Interviewer: The binder covers a strand and a neighboring helix on its target, a YciI family protein from Corynebacterium massiliense.

The target sequence is: MTYFVVSYSYRADNPRLDALLSQHDAYVRELASAGHIVAAGPLTDSAGGTLIIVKLPADTSAADTPAGVLELLADDPLIKAGVVTQRCVRRWEPAQL

The starting minibinder, 80 residues long, is: SREELLRAIDAFEERLLELAERGEPNPFNDVRAWRGLAELLPDEIIINNPEDHSEEAVRAAVRERRRELLRIYDEQEAAR

Co-folded model of the target and the binder:
Amino acid sequence: MTYFVVSYSYRADNPRLDALLSQHDAYVRELASAGHIVAAGPLTDSAGGTLIIVKLPADTSAADTPAGVLELLADDPLIKAGVVTQRCVRRWEPAQL
Amino acid sequence: SREELLRAIDAFEERLLELAERGEPNPFNDVRAWRGLAELLPDEIIINNPEDHSEEAVRAAVRERRRELLRIYDEQEAAR
Repeated sequence: MTYFVVSYSYRADNPRLDALLSQHDAYVRELASAGHIVAAGPLTDSAGGTLIIVKLPADTSAADTPAGVLELLADDPLIKAGVVTQRCVRRWEPAQL
Repeated sequence: SREELLRAIDAFEERLLELAERGEPNPFNDVRAWRGLAELLPDEIIINNPEDHSEEAVRAAVRERRRELLRIYDEQEAAR
């Protein structure tokens, strides 16, 4: 498996954000049931945002770069609504604890 | 190559300007706009979605990102 850490930042003043977060949660749960999500949830500090840990099969070209993760998440309701001001995708190697 | 990244940045800018001219609400989210660029960056990409989509703002945003993307690319190549 190849892992990526994804973070979103939001427009804080969007009145539809709560509804969009609920739709986002459903979208992420679908991906998790398909085996693509390790963990996801809101950042609870004053800056906020969300963190998503994605895993992809290492034997696919989709895992070679962040492009596959961005494509996996392209239909996220938060992204489609334009409320996400920044997406950051970084390759991550989890330590075994 | 570094030349491929520079061409991908130019293609990204051209696509953003085309989408913005058509009145697309979120040109920076377009998969075809950022995909070619993302495929050249193996470890990390940052995609911004600024509110100002005027030609001047798009060109300024891409100019700022060009330096950062080249730095990231050169660092990733040096680590190989």

How do they meet?

Designer: All structures and binding effects here are computed predictions, not laboratory measurements. The binder's strand pairs with the target's, Ile45 and Ile47 making backbone hydrogen bonds to target Val89 and Arg87. The binder's second helix lies against target Ala67, Leu70 and Glu71. In the loops flanking the strand, binder Asp43 and Glu51 form salt bridges with target Arg91 and Arg11.

Interviewer: Each variant builds on the running best, initially this design. What does D43E/E44N/I47F do?

Designer: Predicted affinity decreases sharply, and no reliable bound arrangement emerges. Binder Ile47 normally sits against target Leu70 and Arg87, where phenylalanine may be too bulky. The other replacements alter the partners of target Arg91 and Arg90, so the cause is not isolated.

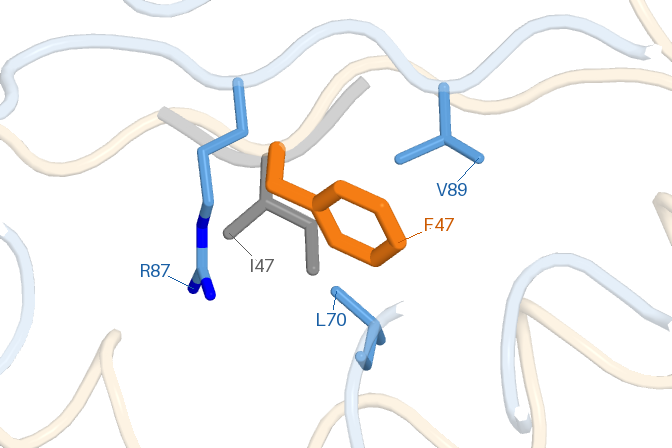
I47F near target Leu70, Arg87 and Val89, with the old side chain gray, the new one orange and target residues blue. Throughout, dashed lines are the polar contacts of just the one model drawn; only those that persist from model to model count as bonds in the text.

Interviewer: What about F28I/N29V/N48E?

Designer: Predicted binding is weaker, and the binder's placement is uncertain. In the running best, loop residue Asn29 hydrogen-bonds to target Arg87 and the Ile79 backbone, while binder Asn48 bonds to target Gln86. Valine has no polar side chain and glutamate adds a charge, but which change matters is unclear.

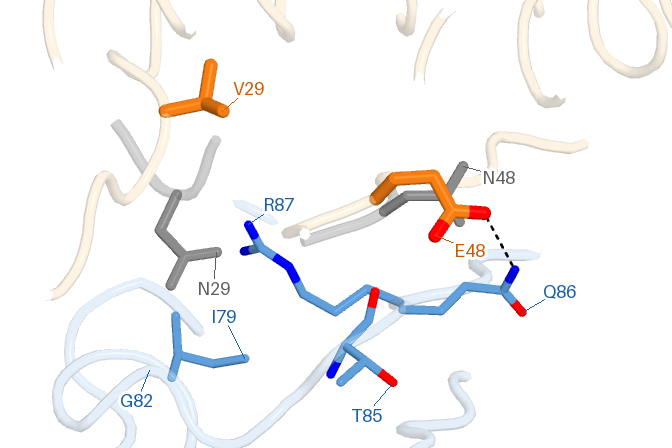
N29V and N48E with target Ile79, Gln86 and Arg87.

Interviewer: And F28R/E44A/I47V?

Designer: The calculation disfavors it. Binder Val47 keeps isoleucine's contacts, Ala44 still touches target Arg90, and binder Arg28 gains a backbone hydrogen bond to target Arg87. Binder Asn49 loses its bond to target Gly82, but these mixed changes do not clearly explain the decline.

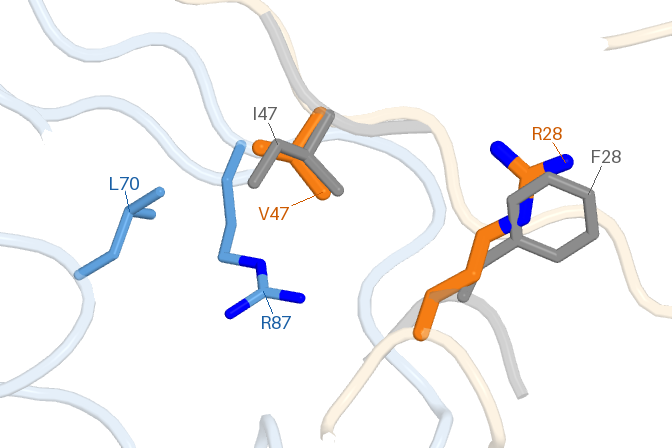
I47V and F28R beside target Leu70 and Arg87.

Interviewer: How does E39K/E44R/I46V fare?

Designer: It is predicted to bind more tightly and becomes the running best. On the binder's strand, Arg44 rests against target Arg90 as glutamate does, despite the like charge, and Val46 keeps target Gln86 but gives up Cys88. Binder Lys39 stays peripheral. Binder Val31 and Ile45 pick up target Ala74 and Val89, while binder Trp34 loses target Leu70. The interface may settle differently, though no single replacement can take credit.

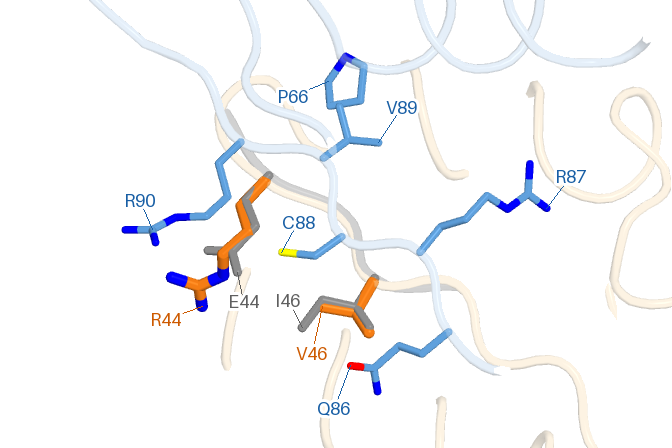
I46V and E44R with target Gln86, Cys88 and Arg90.

Interviewer: From there, what happens with V31D/V46I/I47Y/N49P?

Designer: Predicted binding is far weaker, with no dependable model of the complex. Aspartate puts a charge where binder Val31 meets target Leu70, Glu71 and Ala74, and tyrosine may crowd binder position 47. Proline lacks both the backbone NH and the side-chain amide of binder Asn49, probably disrupting its bonds to target Gly82, Val84 and Thr85.

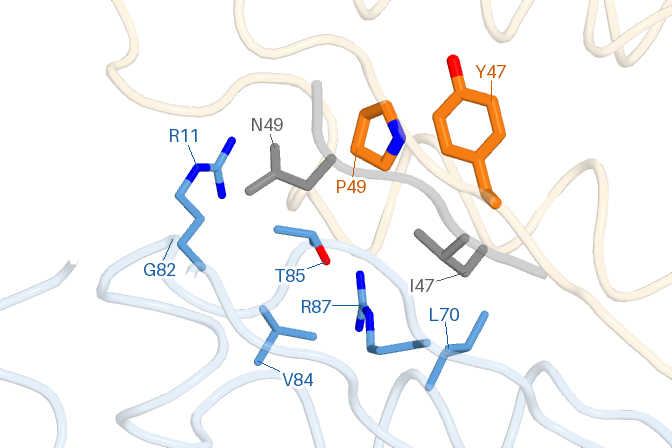
N49P and I47Y laid onto the earlier design's pose, with target Leu70, Gly82, Thr85 and Arg87.

Interviewer: What comes of N29L/K39L/D43W/V46H?

Designer: By the model, it is much less likely to bind, and its new contacts cannot be trusted. Tryptophan cannot reproduce binder Asp43's salt bridge to target Arg91, nor leucine the side-chain hydrogen bonds of binder Asn29. Histidine, beside target Gln86, also suits a strand less well than valine. Any of these could contribute.

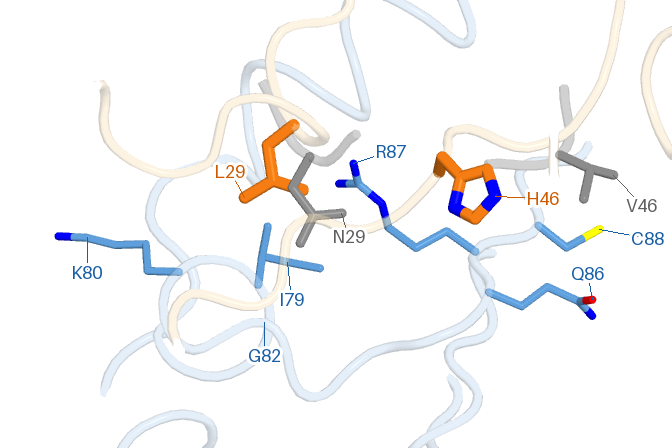
N29L and V46H near target Ile79, Gln86 and Arg87.

Interviewer: And N26A/F28Y/R44L?

Designer: Predicted affinity decreases. Binder Ala26 cannot make asparagine's hydrogen bond to the target Lys80 backbone, and binder Tyr28 only grazes target Arg87. Binder Leu44 still meets target Arg90, but binder Pro42 and Asp43 lose their bonds to target Arg91, salt bridge included. That suggests this end of the strand loosens.

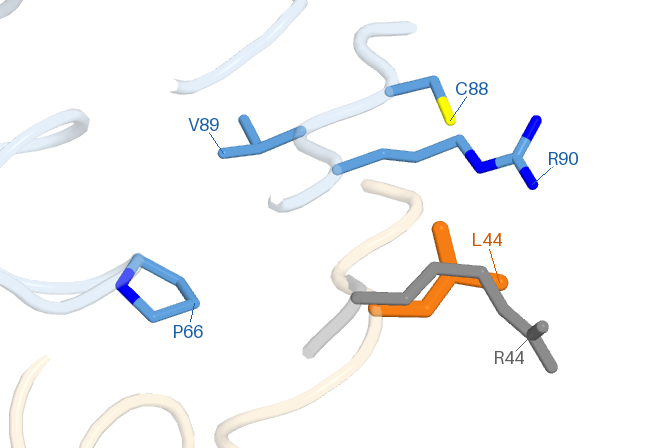
R44L with target Cys88, Val89 and Arg90.

Interviewer: What does the calculation make of N26D/K39A/P50V?

Designer: It disfavors the variant. The bond from binder position 26 to target Lys80 disappears again, plausibly because aspartate cannot donate to a backbone carbonyl. Binder positions 39 and 50 have little target contact before or after, but neighboring Asn49 loses its backbone bond to target Arg11.

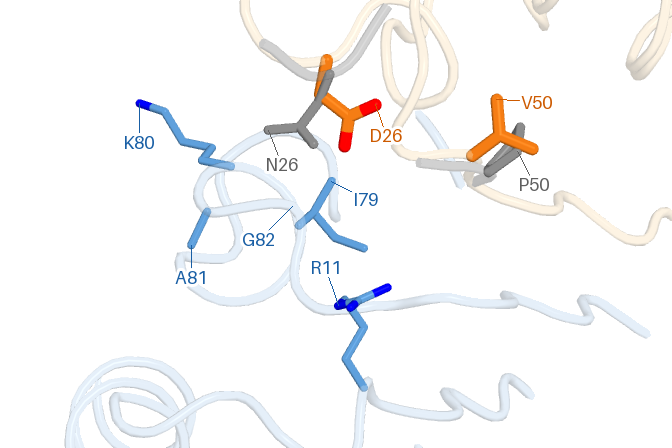
N26D and P50V with target Arg11, Ile79 and Lys80.

Interviewer: How about A38Y/D43T/I47S?

Designer: It is predicted to bind much more weakly. Binder Ser47 gains a hydrogen bond to target Arg87 but gives up isoleucine's packing against that residue and target Leu70. Binder Thr43 keeps the backbone bond to target Arg91 without the salt bridge. From the binder's helix, Tyr38 reaches target Leu70, apparently without compensating.

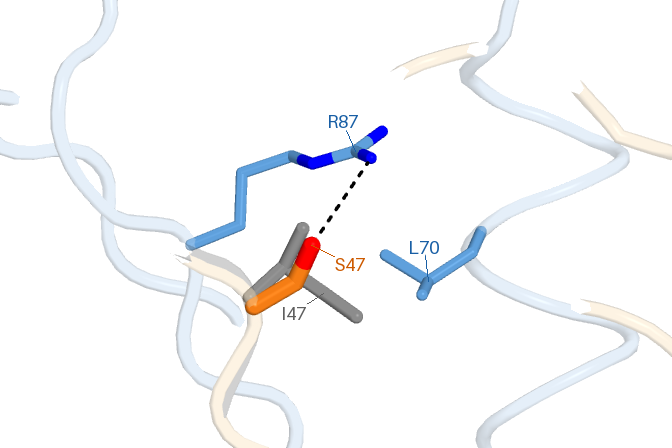
I47S beside target Leu70 and Arg87.

Interviewer: What follows from K39R/P42F/I47A?

Designer: Predicted affinity decreases steeply, and the model cannot place the binder with confidence. Alanine is probably too small to fill the space by target Leu70 and Arg87. Replacing binder Pro42, whose backbone bonds to target Arg91, may also relax the loop leading into the strand.

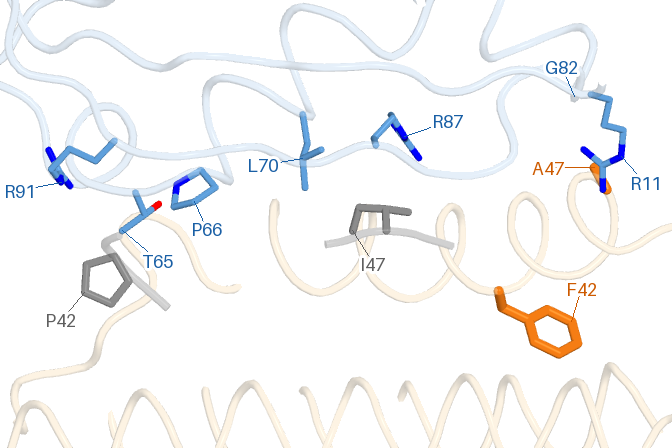
I47A and P42F laid onto the earlier design's pose, with target Pro66, Leu70, Arg87 and Arg91.

Interviewer: And F28W/R35Y/I47V?

Designer: Predicted binding is stronger, so this is the new running best. Binder Tyr35 trades arginine's salt bridge with target Glu71 for packing against target Ala62 and Ala67. Binder Trp34 and Ala38 gain contact with target Leu70 and Pro66, so closer helix packing may be the reason. Binder Trp28 only brushes target Arg87, and binder Val47 preserves the old contacts. Since I47V also appears in a disfavored variant, it looks tolerated but not decisive.

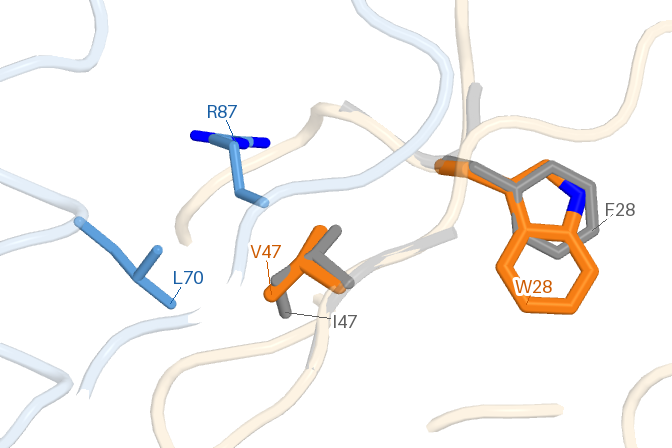
I47V and F28W with target Leu70 and Arg87.

Interviewer: On that background, what does N26W/L41M/P50L/E51K do?

Designer: The calculation strongly disfavors it and yields no trustworthy complex. Lysine replaces binder Glu51's attraction to target Arg11 with likely repulsion, and bulky tryptophan may not preserve binder Asn26's bond to target Lys80. Binder Leu41 and Pro50 have only marginal contacts to lose.

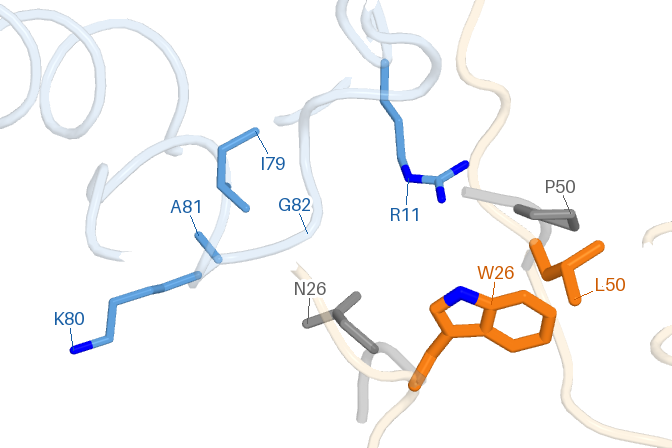
N26W and P50L laid onto the earlier design's pose, with target Arg11, Ile79 and Lys80.

Interviewer: What about V46I/N49R/E51R?

Designer: Predicted binding is much weaker. Binder Arg51 puts a positive charge near target Arg11 in place of the salt bridge. Binder Arg49 keeps its bonds to target Gly82 and Thr85 but loses the one to Arg11. Although binder Ile46 regains target Cys88, the disruption around Arg11 probably outweighs that.

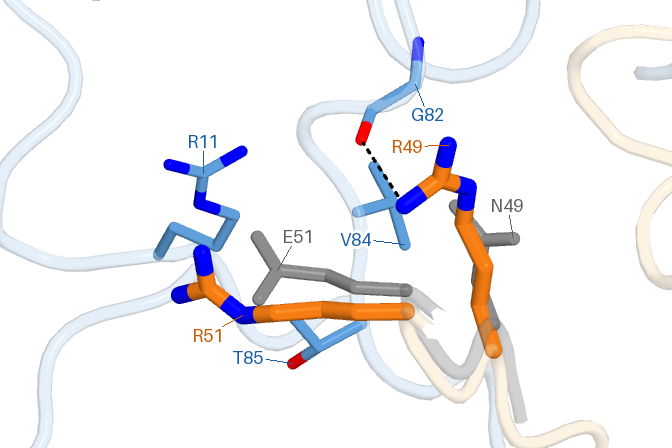
N49R and E51R near target Arg11, Gly82 and Thr85.

Interviewer: How does N29I/R32E/A38T/R65Q turn out?

Designer: Predicted affinity increases, and these replacements all pass into the running best. Binder Ile29 gives up asparagine's hydrogen bonds but remains against target Ile79, a suitably nonpolar partner. Binder Thr38 keeps alanine's contacts with target Pro66 and Ala67, while binder Glu32 and Gln65 make no lasting contact. Binder Tyr35 gains a hydrogen bond to target Glu71, and binder Val46 reaches target Cys88, yet bonds to target Lys80 and Arg11 are lost. The contacts single out no cause.

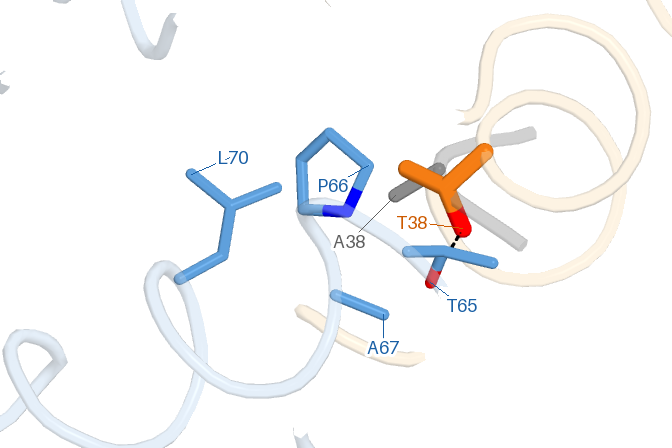
A38T with target Pro66, Ala67 and Leu70.

Interviewer: What is the result of P27L/T38A/N49G?

Designer: The model finds it far less likely to bind. Binder Gly49 retains the backbone bond to target Thr85 but has no side chain to pack there, and binder Val47 loses target Leu70. Binder Leu27 stays off the interface, and Ala38 keeps threonine's contacts. Because alanine serves there in earlier running bests, flexible glycine is the likelier cause, though it is not isolated.

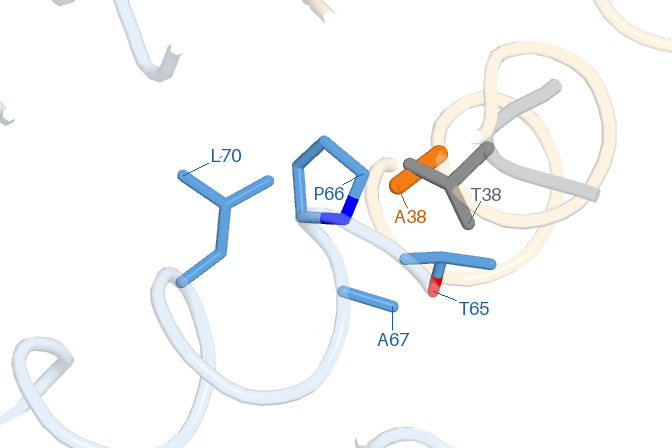
T38A near target Pro66, Ala67 and Leu70.

Interviewer: And I29V/T38F/V46W?

Designer: There is a large decrease in predicted affinity. Binder Val29 still touches target Ile79, but binder Phe38 leaves target Pro66 and Ala67 for Leu70, which binder Val47 no longer contacts. Binder Trp46 loses target Cys88, and binder Asn48 loses its bond to target Gln86. The large rings seem to push the interface out of alignment.

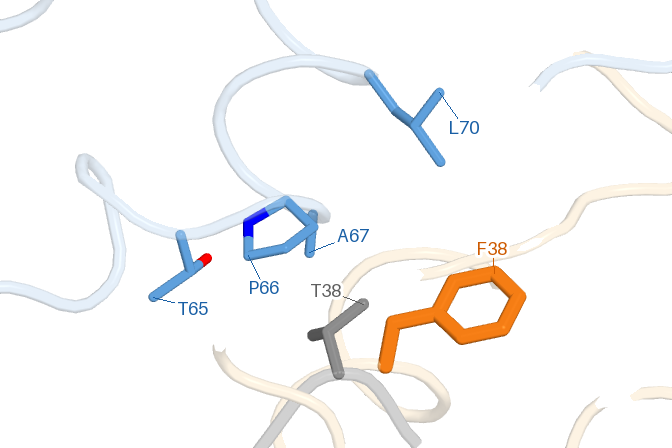
T38F beside target Pro66, Ala67 and Leu70.

Interviewer: What happens with D43Y/R44K/I45L/E51L?

Designer: It is predicted to bind more weakly. Binder Tyr43 and Leu51 still lie against target Arg91 and Arg11, but neither can form a salt bridge. Binder Lys44 keeps target Arg90, while binder Leu45 loses packing against target Val89. Hydrogen bonds from binder Tyr35 and Pro42 also disappear. Lost charge pairing and looser packing plausibly both contribute.

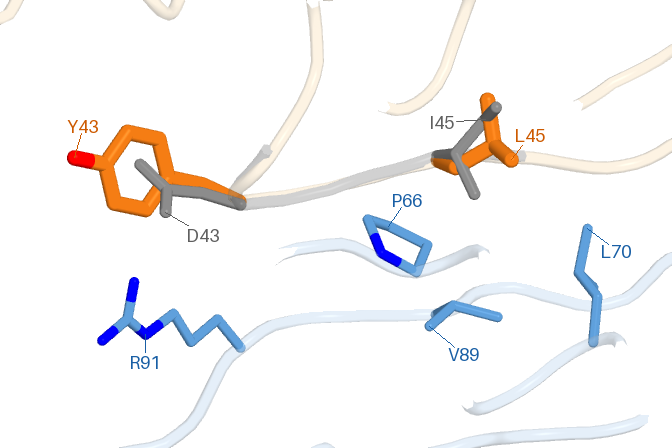
I45L and D43Y with target Pro66, Val89 and Arg91.

Interviewer: Which design is best overall?

Designer: The one carrying F28W/N29I/R32E/R35Y/A38T/E39K/E44R/I46V/I47V/R65Q. Its predicted binding is far stronger than the starting design's, and its interface is modelled with confidence.

Its sequence is: SREELLRAIDAFEERLLELAERGEPNPWIDVEAWYGLTKLLPDRIVVNNPEDHSEEAVRAAVREQRRELLRIYDEQEAAR

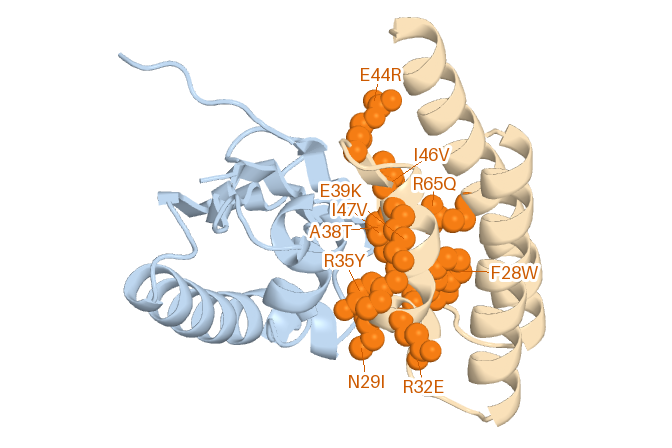
The whole final complex, with the target pale blue, the binder pale orange and side chains that differ from the start as orange spheres.

Interviewer: What does this target want from a binder?

Designer: The replacements come in groups, so preferences at single positions are inferences. The predictions favor a binder strand paired along target Thr85 to Arg91, with beta-branched nonpolar side chains at binder positions 45 to 47. Binder position 47, against target Leu70, suits valine or isoleucine.

At the strand's ends, they favor acidic binder residues, Asp43 for target Arg91 and Glu51 for target Arg11, along with binder Asn48 and Asn49 against target Gln86 and Thr85. Over the target's helices, they favor binder Ile29, Val31, Trp34 and Tyr35, plus a compact residue such as threonine at position 38.

The calculation disfavors variants with aromatic rings at binder positions 38, 46 or 47, with alanine or serine at 47, with Asp43 or Asn49 replaced, or with a positive charge facing target Arg11.